# A helical minibinder against an Spx/MgsR family protein

An arginine on a surface loop, met by a glutamate and an aspartate of the starting binder, is the most distinctive residue of this site. It belongs to the target, an Spx/MgsR family RNA polymerase-binding regulatory protein from Hellea sp. All structures and binding outcomes described here are predictions, with no laboratory measurement behind them.

Target sequence: MKITLYHLKSCDTCKKAIKSLEQAGYEISLIDVRSDGISKSDISQLMQAVGWGKLLNTRSTTWRNLDEAMKSEMNEIKALELMHLHPALLKRPIIKTQTNTTCGWTPDIRDQLL

Starting minibinder, 87 residues: GREEVLRRIAEVEEFQERLMAVSKPPWKASQRYLERVARERNFTQEEYRKFLIFEIEPLFDGFDNKMQKAHDELDALKAELARIDRQ

Structure prediction before any mutation:
């Protein structure tokens, strides 16, 4: 089974997910959102699949450091610009199968994929 | 049981508080500071984006890993507590 996984090499959650998915028999194409980059077009497609609210990583230090004006009245346009400027704001891992896209590594996602 | 789950929740929350307070949070780069640096260095928009991605954002990776692990543990403990309380 072939999947695409967006990650950061330094992200421990992503490392755990990759290990579990490989052990389950997935063939993974990895995209490091920092070193490989991610375009606005790619981010827009991800937002269409999962919603910008779910995709936005509000638990990151990058989010905490943003001025409150940048975080107020969030919408799709602001989310796209922020995630392109700050890839750490993308909630990881992002896993694309042929039929579905998920973000994060929750028990529900593990039950779905493993 | 319930008492053990509550004790673990308190321990993880205390760890998060210590991480935020005792070790000082990762270097905090205000938007104003970053914009000033970009202006002083005459960054193009793309140079500013690369500066944020490659020089600023990675400073937080270690802290964010530790905080995410604590958040995941708290989420699991709170789910367990809710399950116990429904019995």
């Amino acid at each position: 089974m072939k999947i695409t996984l967006y990650h950061l090499k330094s992200c421990d959650t992503c490392k755990k997910a990759i290990k579990s998915l490989e052990q389950a028999g997935y063939e993974i194409s990895l995209i490091d959102v920092r070193s490989d980059g991610i375009s606005k077009s790619d981010i827009s497609q991800l937002m269409q699949a999962v919603g910008w609210g779910k995709l936005l990583n509000t638990r990151s230090t990058t989010w905490r450091n943003l001025d409150e004006a940048m975080k107020s009245e969030m919408n799709e346009i602001k989310a796209l610009e922020l995630m392109h400027l700050h890839p750490a704001l993308l909630k990881r891992p992002i896993i694309k199968t042929q039929t579905n896209t998920t973000c994060g590594w929750t028990p529900d996602i593990r039950d779905q994929l493993l | 049981g319930r008492e053990e789950v509550l004790r673990r929740i308190a321990e993880v929350e205390e760890f998060q508080e210590r991480l935020m307070a005792v070790s000082k949070p990762p270097w905090k780069a205000s938007q104003r500071y970053l914009e000033r640096v970009a202006r002083e260095r005459n960054f193009t928009q793309e140079e500013y984006r690369k500066f944020l991605i490659f020089e600023i954002e990675p400073l937080f990776d270690g802290f964010d890993n530790k905080m995410q692990k604590a958040h995941d543990e708290l989420d699991a403990l709170k789910a367990e507590l809710a399950r116990i309380d429904r019995q």

Each variant is built on the running best and compared with it. Residues belong to the binder unless assigned to the target.

## Helix 2 along the target loops

The first variant, H71M, replaces a histidine that rests against target R59. Predicted affinity is compromised, and the starting design remains the running best. Methionine still meets R59, while F60 loses contact with target T62; these contacts do not clearly explain the decline.

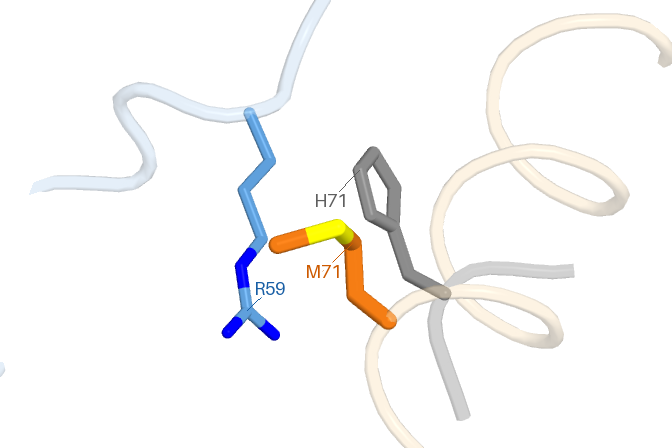
H71M beside target R59, with the old side chain in gray, the new one in orange and the target in blue. The close-ups each come from a single predicted structure, whose polar contacts are dashed; the text counts only contacts that most of the models share.

I53R replaces an isoleucine that lies against target R34 and P87 and hydrogen-bonds to R34 through its backbone. Put simply, the binder is predicted to stick far less tightly. No reliable binding pose emerges. Placing a long, positive side chain beside the target's arginine may be costly.

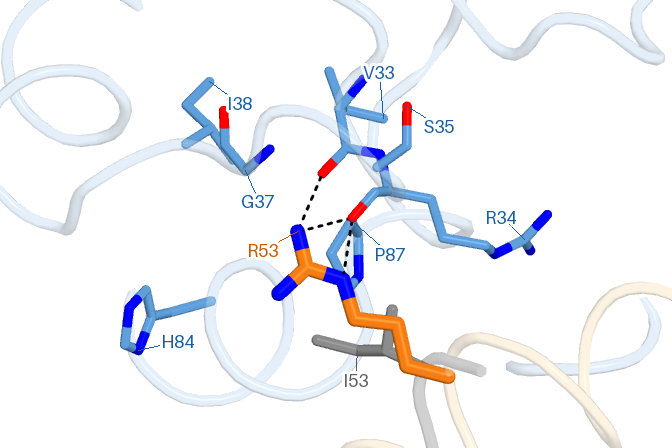
I53R near target R34, H84 and P87.

F54H, D64N and H71F come together. F54 contacts target R34, D64 touches target S60 and T61 and hydrogen-bonds to the latter, and H71 meets target R59. When the trio is modeled, the complex is stabilized, and this variant becomes the running best. H54 and F71 keep their arginine partners, as suits rings that can lie against a flat guanidinium group. N64 retains the hydrogen bonds but not the packing, and F60 again leaves target T62. The contacts do not explain the gain, and no single substitution can be credited.

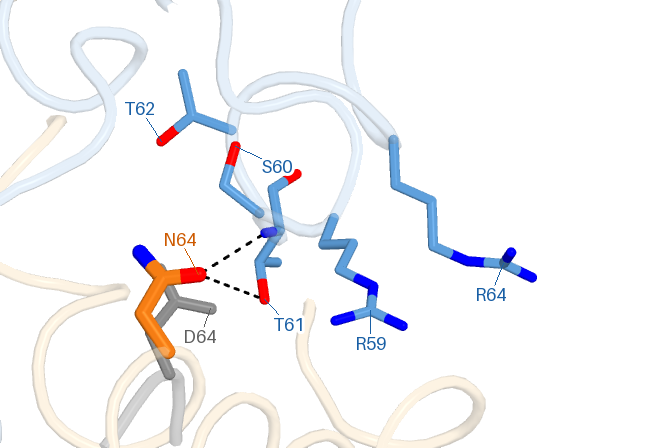
D64N beside target S60, T61 and T62.

R49K alters an arginine that hydrogen-bonds to the backbone and side chain of target H84 and lies against both H84 and L85. The model suggests that this hinders recognition of the target. Lysine keeps only the L85 contact. Since the charge is conserved, arginine's reach and hydrogen-bonding geometry probably matter here.

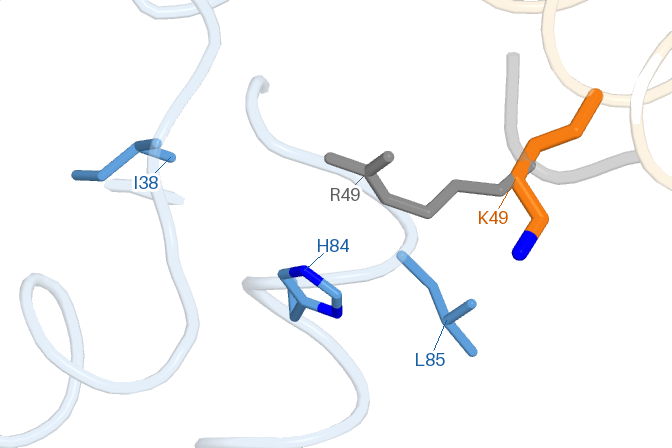
R49K beside target H84 and L85.

## The middle of helix 2

R49K next appears with I53V and D61T. R49 engages target H84 and L85, I53 contacts target R34 and P87, and D61 forms a salt bridge with R34 and a hydrogen bond to target S10. Predicted affinity is severely compromised. The binder cannot be placed with confidence. R49K is already unfavorable alone, and removing an acidic partner of R34 plausibly adds to the cost.

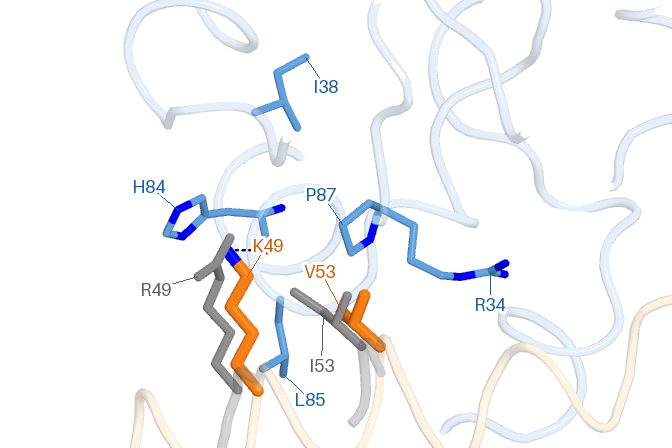
R49K and I53V near target R34, H84, L85 and P87.

Another variant combines E57F, F60W and D61G. E57 pairs with target R34 and hydrogen-bonds to the backbone of target A88, F60 rests on target T61, and D61 engages target R34 and S10. This binder is expected to hold the target much less tightly. Its pose is uncertain. Loss of the acidic pair around R34 is a likely cause, although added bulk or a helix-weakening glycine could contribute.

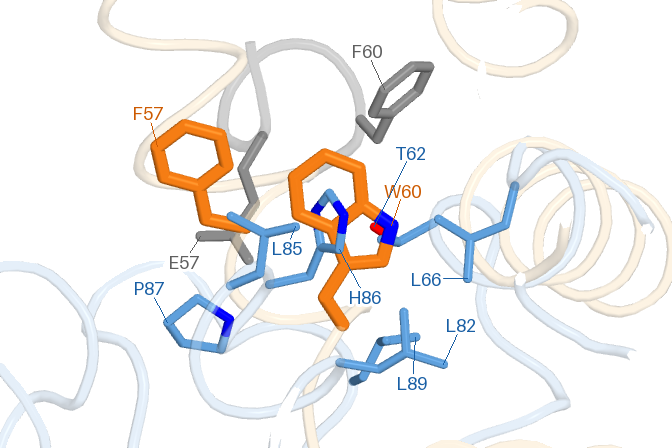
E57F and F60W laid onto the earlier design's pose, near target T62, L66, H86 and P87.

E57I, D61N and N65S alter the same acids, along with an asparagine that hydrogen-bonds to the target backbone at S10 and D12. When they are modeled, the complex is strongly destabilized. Again there is no dependable pose. Asparagine preserves the size of D61 without its charge, which is consistent with R34 needing acidic partners, though the substitutions are not tested separately.

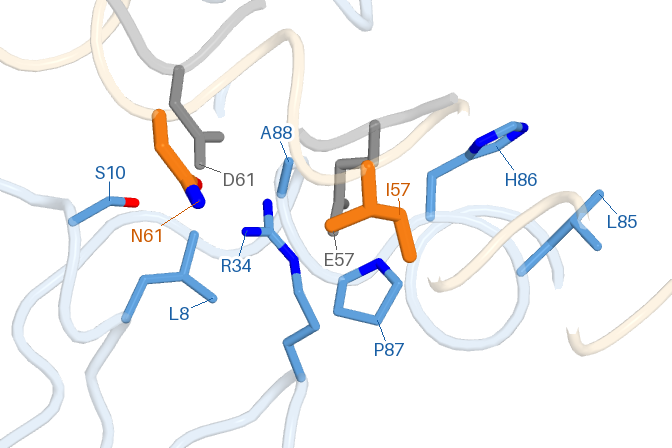
E57I and D61N laid onto the earlier design's pose, near target S10, R34 and A88.

F63P replaces a phenylalanine that only grazes target T61. The model suggests that it greatly hinders recognition. No trustworthy complex results. Proline lacks a backbone amide hydrogen and tends to kink helices, so it probably distorts helix 2.

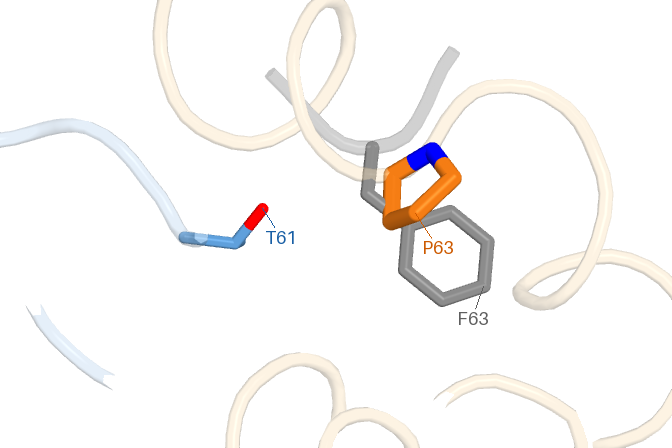
F63P beside target T61.

## Helix 2 opposite target T13 and R34

Q68L changes a glutamine in marginal contact with target T13. Computed affinity falls sharply. The model finds no convincing pose, perhaps because leucine offers no hydrogen bond to this polar patch.

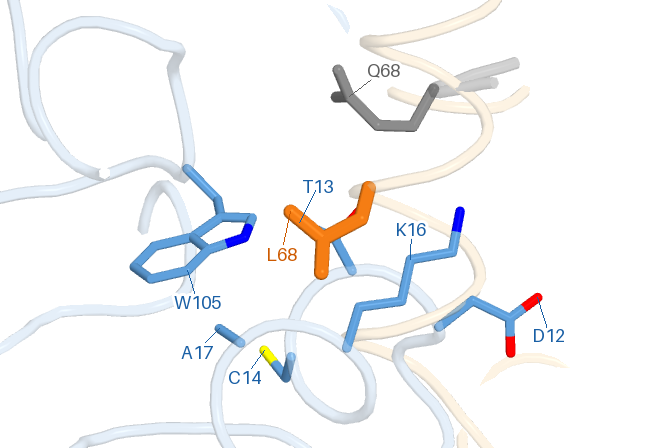
Q68L laid onto the earlier design's pose, near target D12, T13 and K16.

Q68E changes the same glutamine at the edge of target T13. Put simply, the binder is predicted to stick more tightly, and Q68E joins the running best. E68 hydrogen-bonds to T13. Elsewhere, N64 gains hydrogen bonds to target T62, and M67 meets target T61 as F60 leaves it. A carboxylate is a good acceptor for a threonine hydroxyl and may help seat this stretch of helix.

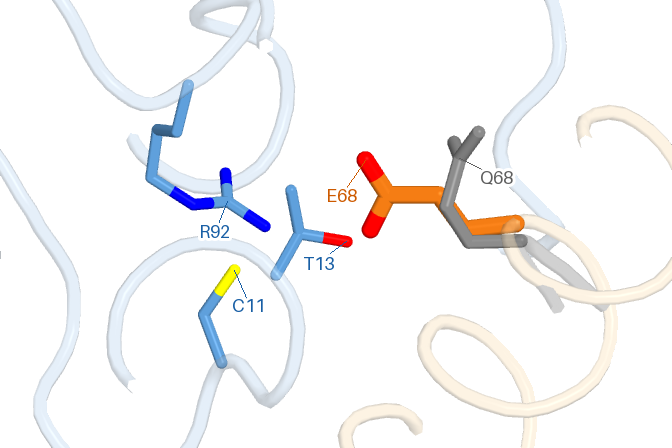
Q68E near target C11, T13 and R92.

S23H, I53D and H54E span helices 1 and 2. S23 hydrogen-bonds to target N65, I53 contacts target R34 and P87, and H54 lies against R34. The modeled complex is greatly destabilized. H23 merely brushes target T61 and R64, D53 keeps only R34, and E54 has no lasting partner. R49 also loses its packing against target H84 and L85, although E57 and F60 gain contacts at target T62 and T61, respectively. Extra negative charge near R34 apparently cannot offset the lost packing and hydrogen bonds.

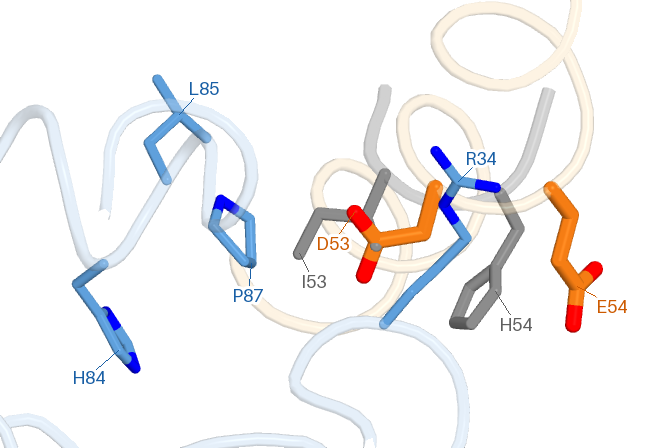
I53D and H54E near target R34 and P87.

## Helix 1 and the target segment from R59 to D67

K24R replaces a lysine that lightly touches target N65. The model suggests that recognition is essentially unaffected, and the running best stands. Arginine makes the same glancing contact, so one long cation seems much like another here.

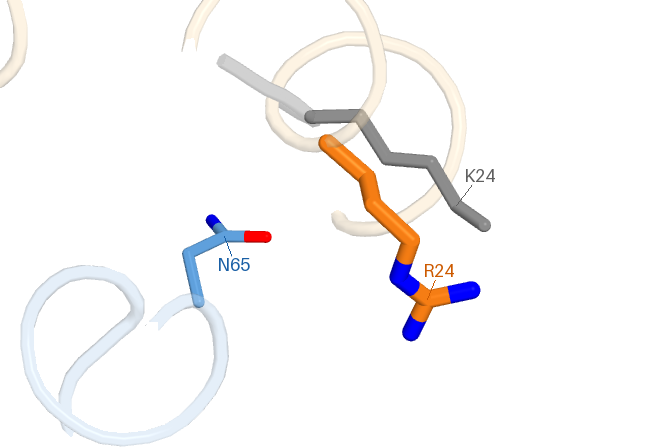
K24R beside target N65.

K24T replaces that same lysine near target N65. Predicted affinity is improved, and K24T is carried forward. T24 hydrogen-bonds to target N65, W27 now settles against target T62 and L66, and L52 reaches target H86. The short hydroxyl side chain may let helix 1 sit closer to the target.

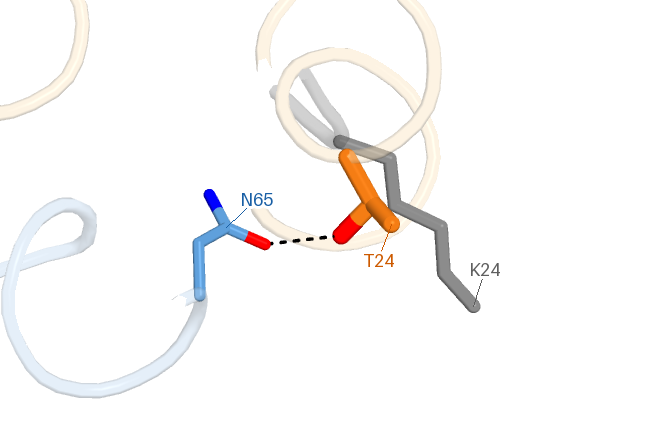
K24T beside target N65.

F71D removes a ring that lies against target R59 and R64. The binder is expected to stick about as before, and F71 is kept. D71 forms salt bridges with both arginines and M67 gains contacts with target S60 and R64, while W27 loses target T62. Charge pairing and aromatic packing appear to be comparable ways of meeting these arginines.

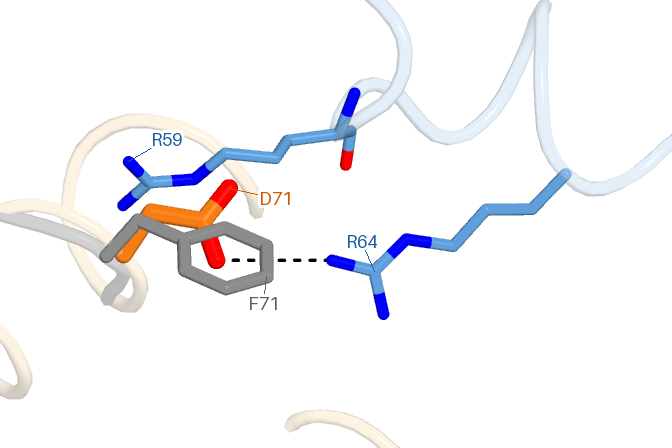
F71D beside target R59 and R64.

W27F, I53R and N64D follow. W27 contacts target T62, N65 and L66 and hydrogen-bonds to the backbone of that N65; I53 touches target P87; and N64 hydrogen-bonds to target T61 and T62. When these substitutions are modeled, the complex is destabilized. F27 preserves the packing but, lacking the indole NH, loses the hydrogen bond. R53 is accommodated this time against target R34 and P87, and D64 keeps its predecessor's hydrogen bonds. K28 gains a salt bridge to target D67, but R49 releases the backbone of target H84. The lost backbone bonds may outweigh the gains.

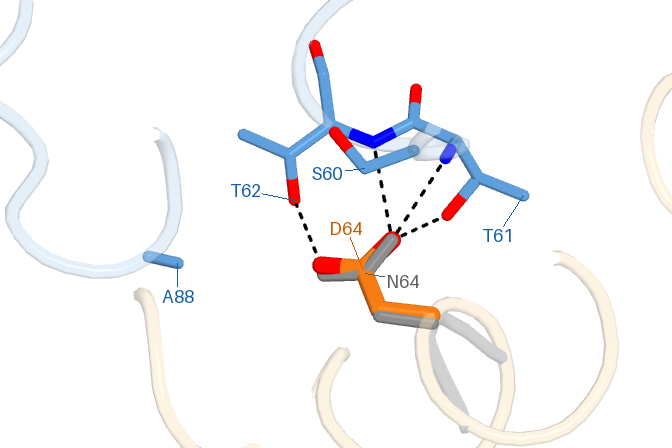
N64D beside target S60, T61 and T62.

M20L replaces a methionine resting on target T61 and R64. The model suggests no appreciable effect on recognition, so M20 stays. Leucine touches the same residues, and either nonpolar side chain seems adequate.

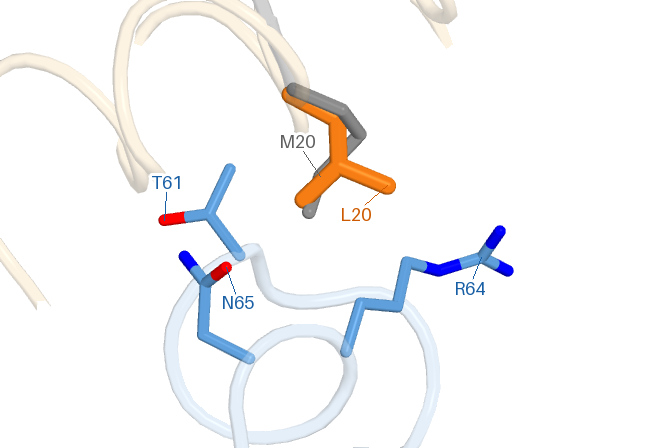
M20L near target T61, R64 and N65.

## The periphery and the target L85 patch

E14A removes a helix 1 glutamate that has no persistent target contact. Predicted affinity is essentially unaltered, and the substitution is not retained. Alanine likewise has no partner, as expected outside the interface.

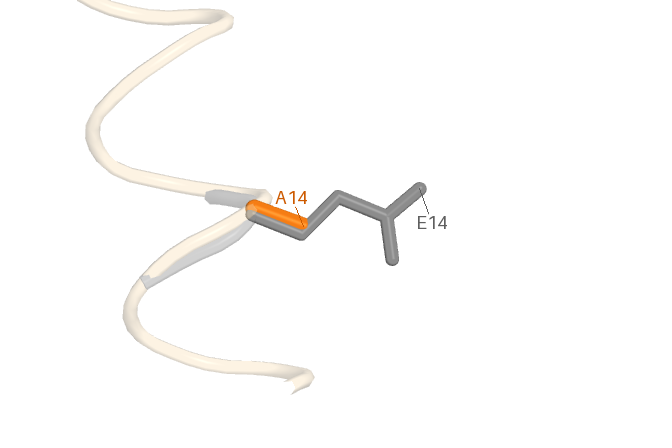
E14A, with no target residue close enough to be drawn.

L52K, I53L and D72E are introduced together. L52 lies against target L85 and H86, I53 meets target P87, and D72 skims target T13. In plain terms, the binder is predicted to stick less tightly. K52 adds a hydrogen bond to the L85 backbone, L53 contacts target R34 and P87, and E72 hydrogen-bonds to T13. However, S23 loses its bond to target N65, and R49 loses both its bond to the target H84 backbone and its L85 contact. The new lysine may disturb R49 a helical turn away, although its effect is not isolated.

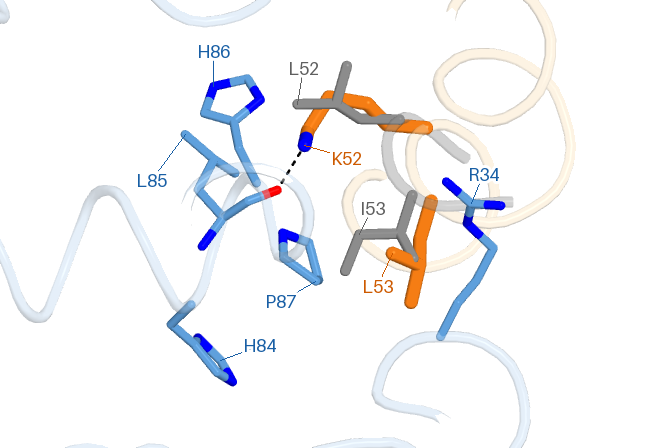
I53L and L52K near target R34, L85, H86 and P87.

R39K changes a helix 1 arginine that makes no sustained contact with the target. When it is modeled, the complex is largely unaffected, and R39 remains. Lysine keeps the charge and is equally uninvolved in the interface.

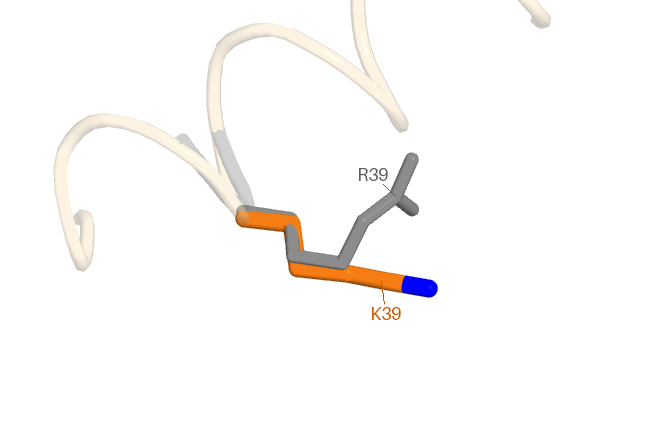
R39K, with no target residue near enough to be shown.

## The complete interface

The overall best design carries K24T, F54H, D64N, Q68E and H71F. It is predicted to bind far better than the starting design, with a confidently modeled interface.

Final sequence: GREEVLRRIAEVEEFQERLMAVSTPPWKASQRYLERVARERNFTQEEYRKFLIHEIEPLFDGFNNKMEKAFDELDALKAELARIDRQ

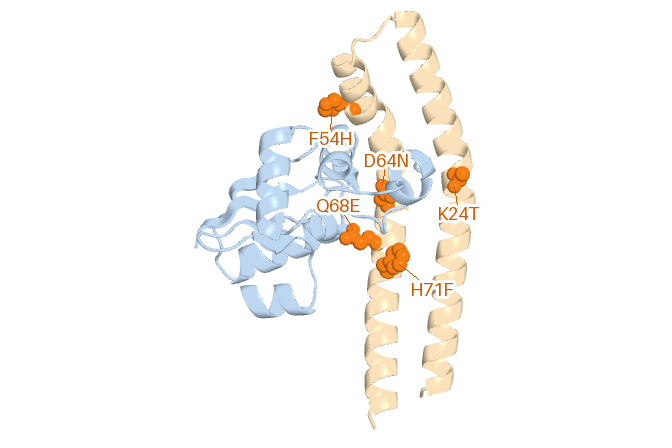
The final complex, with the target in pale blue, the binder in pale orange and the side chains that differ from the start as orange spheres.

The predictions favor an unbroken helix 2 that presents the acids E57 and D61 to target R34, although these positions are changed only in combinations. Nearby, they favor arginine at 49 for target H84, and nonpolar side chains at 52 and 53 for target L85 to P87. Farther along, polar residues carry the interface: N64 bonds to target T61 and T62, binder N65 to the target backbone at S10 and D12, and E68 to target T13. Either phenylalanine or aspartate at 71 suits target R59 and R64. On helix 1, the favored arrangement surrounds target N65 with small hydroxyl residues at 23 and 24 and tryptophan at 27, with methionine or leucine at 20.

The predictions disfavor proline at 63, leucine at 68, lysine at 49, methionine at 71, a charged residue at 53, and combinations that strip target R34 of its acidic partners. They also caution against adding new contacts at the expense of existing hydrogen bonds to the target backbone.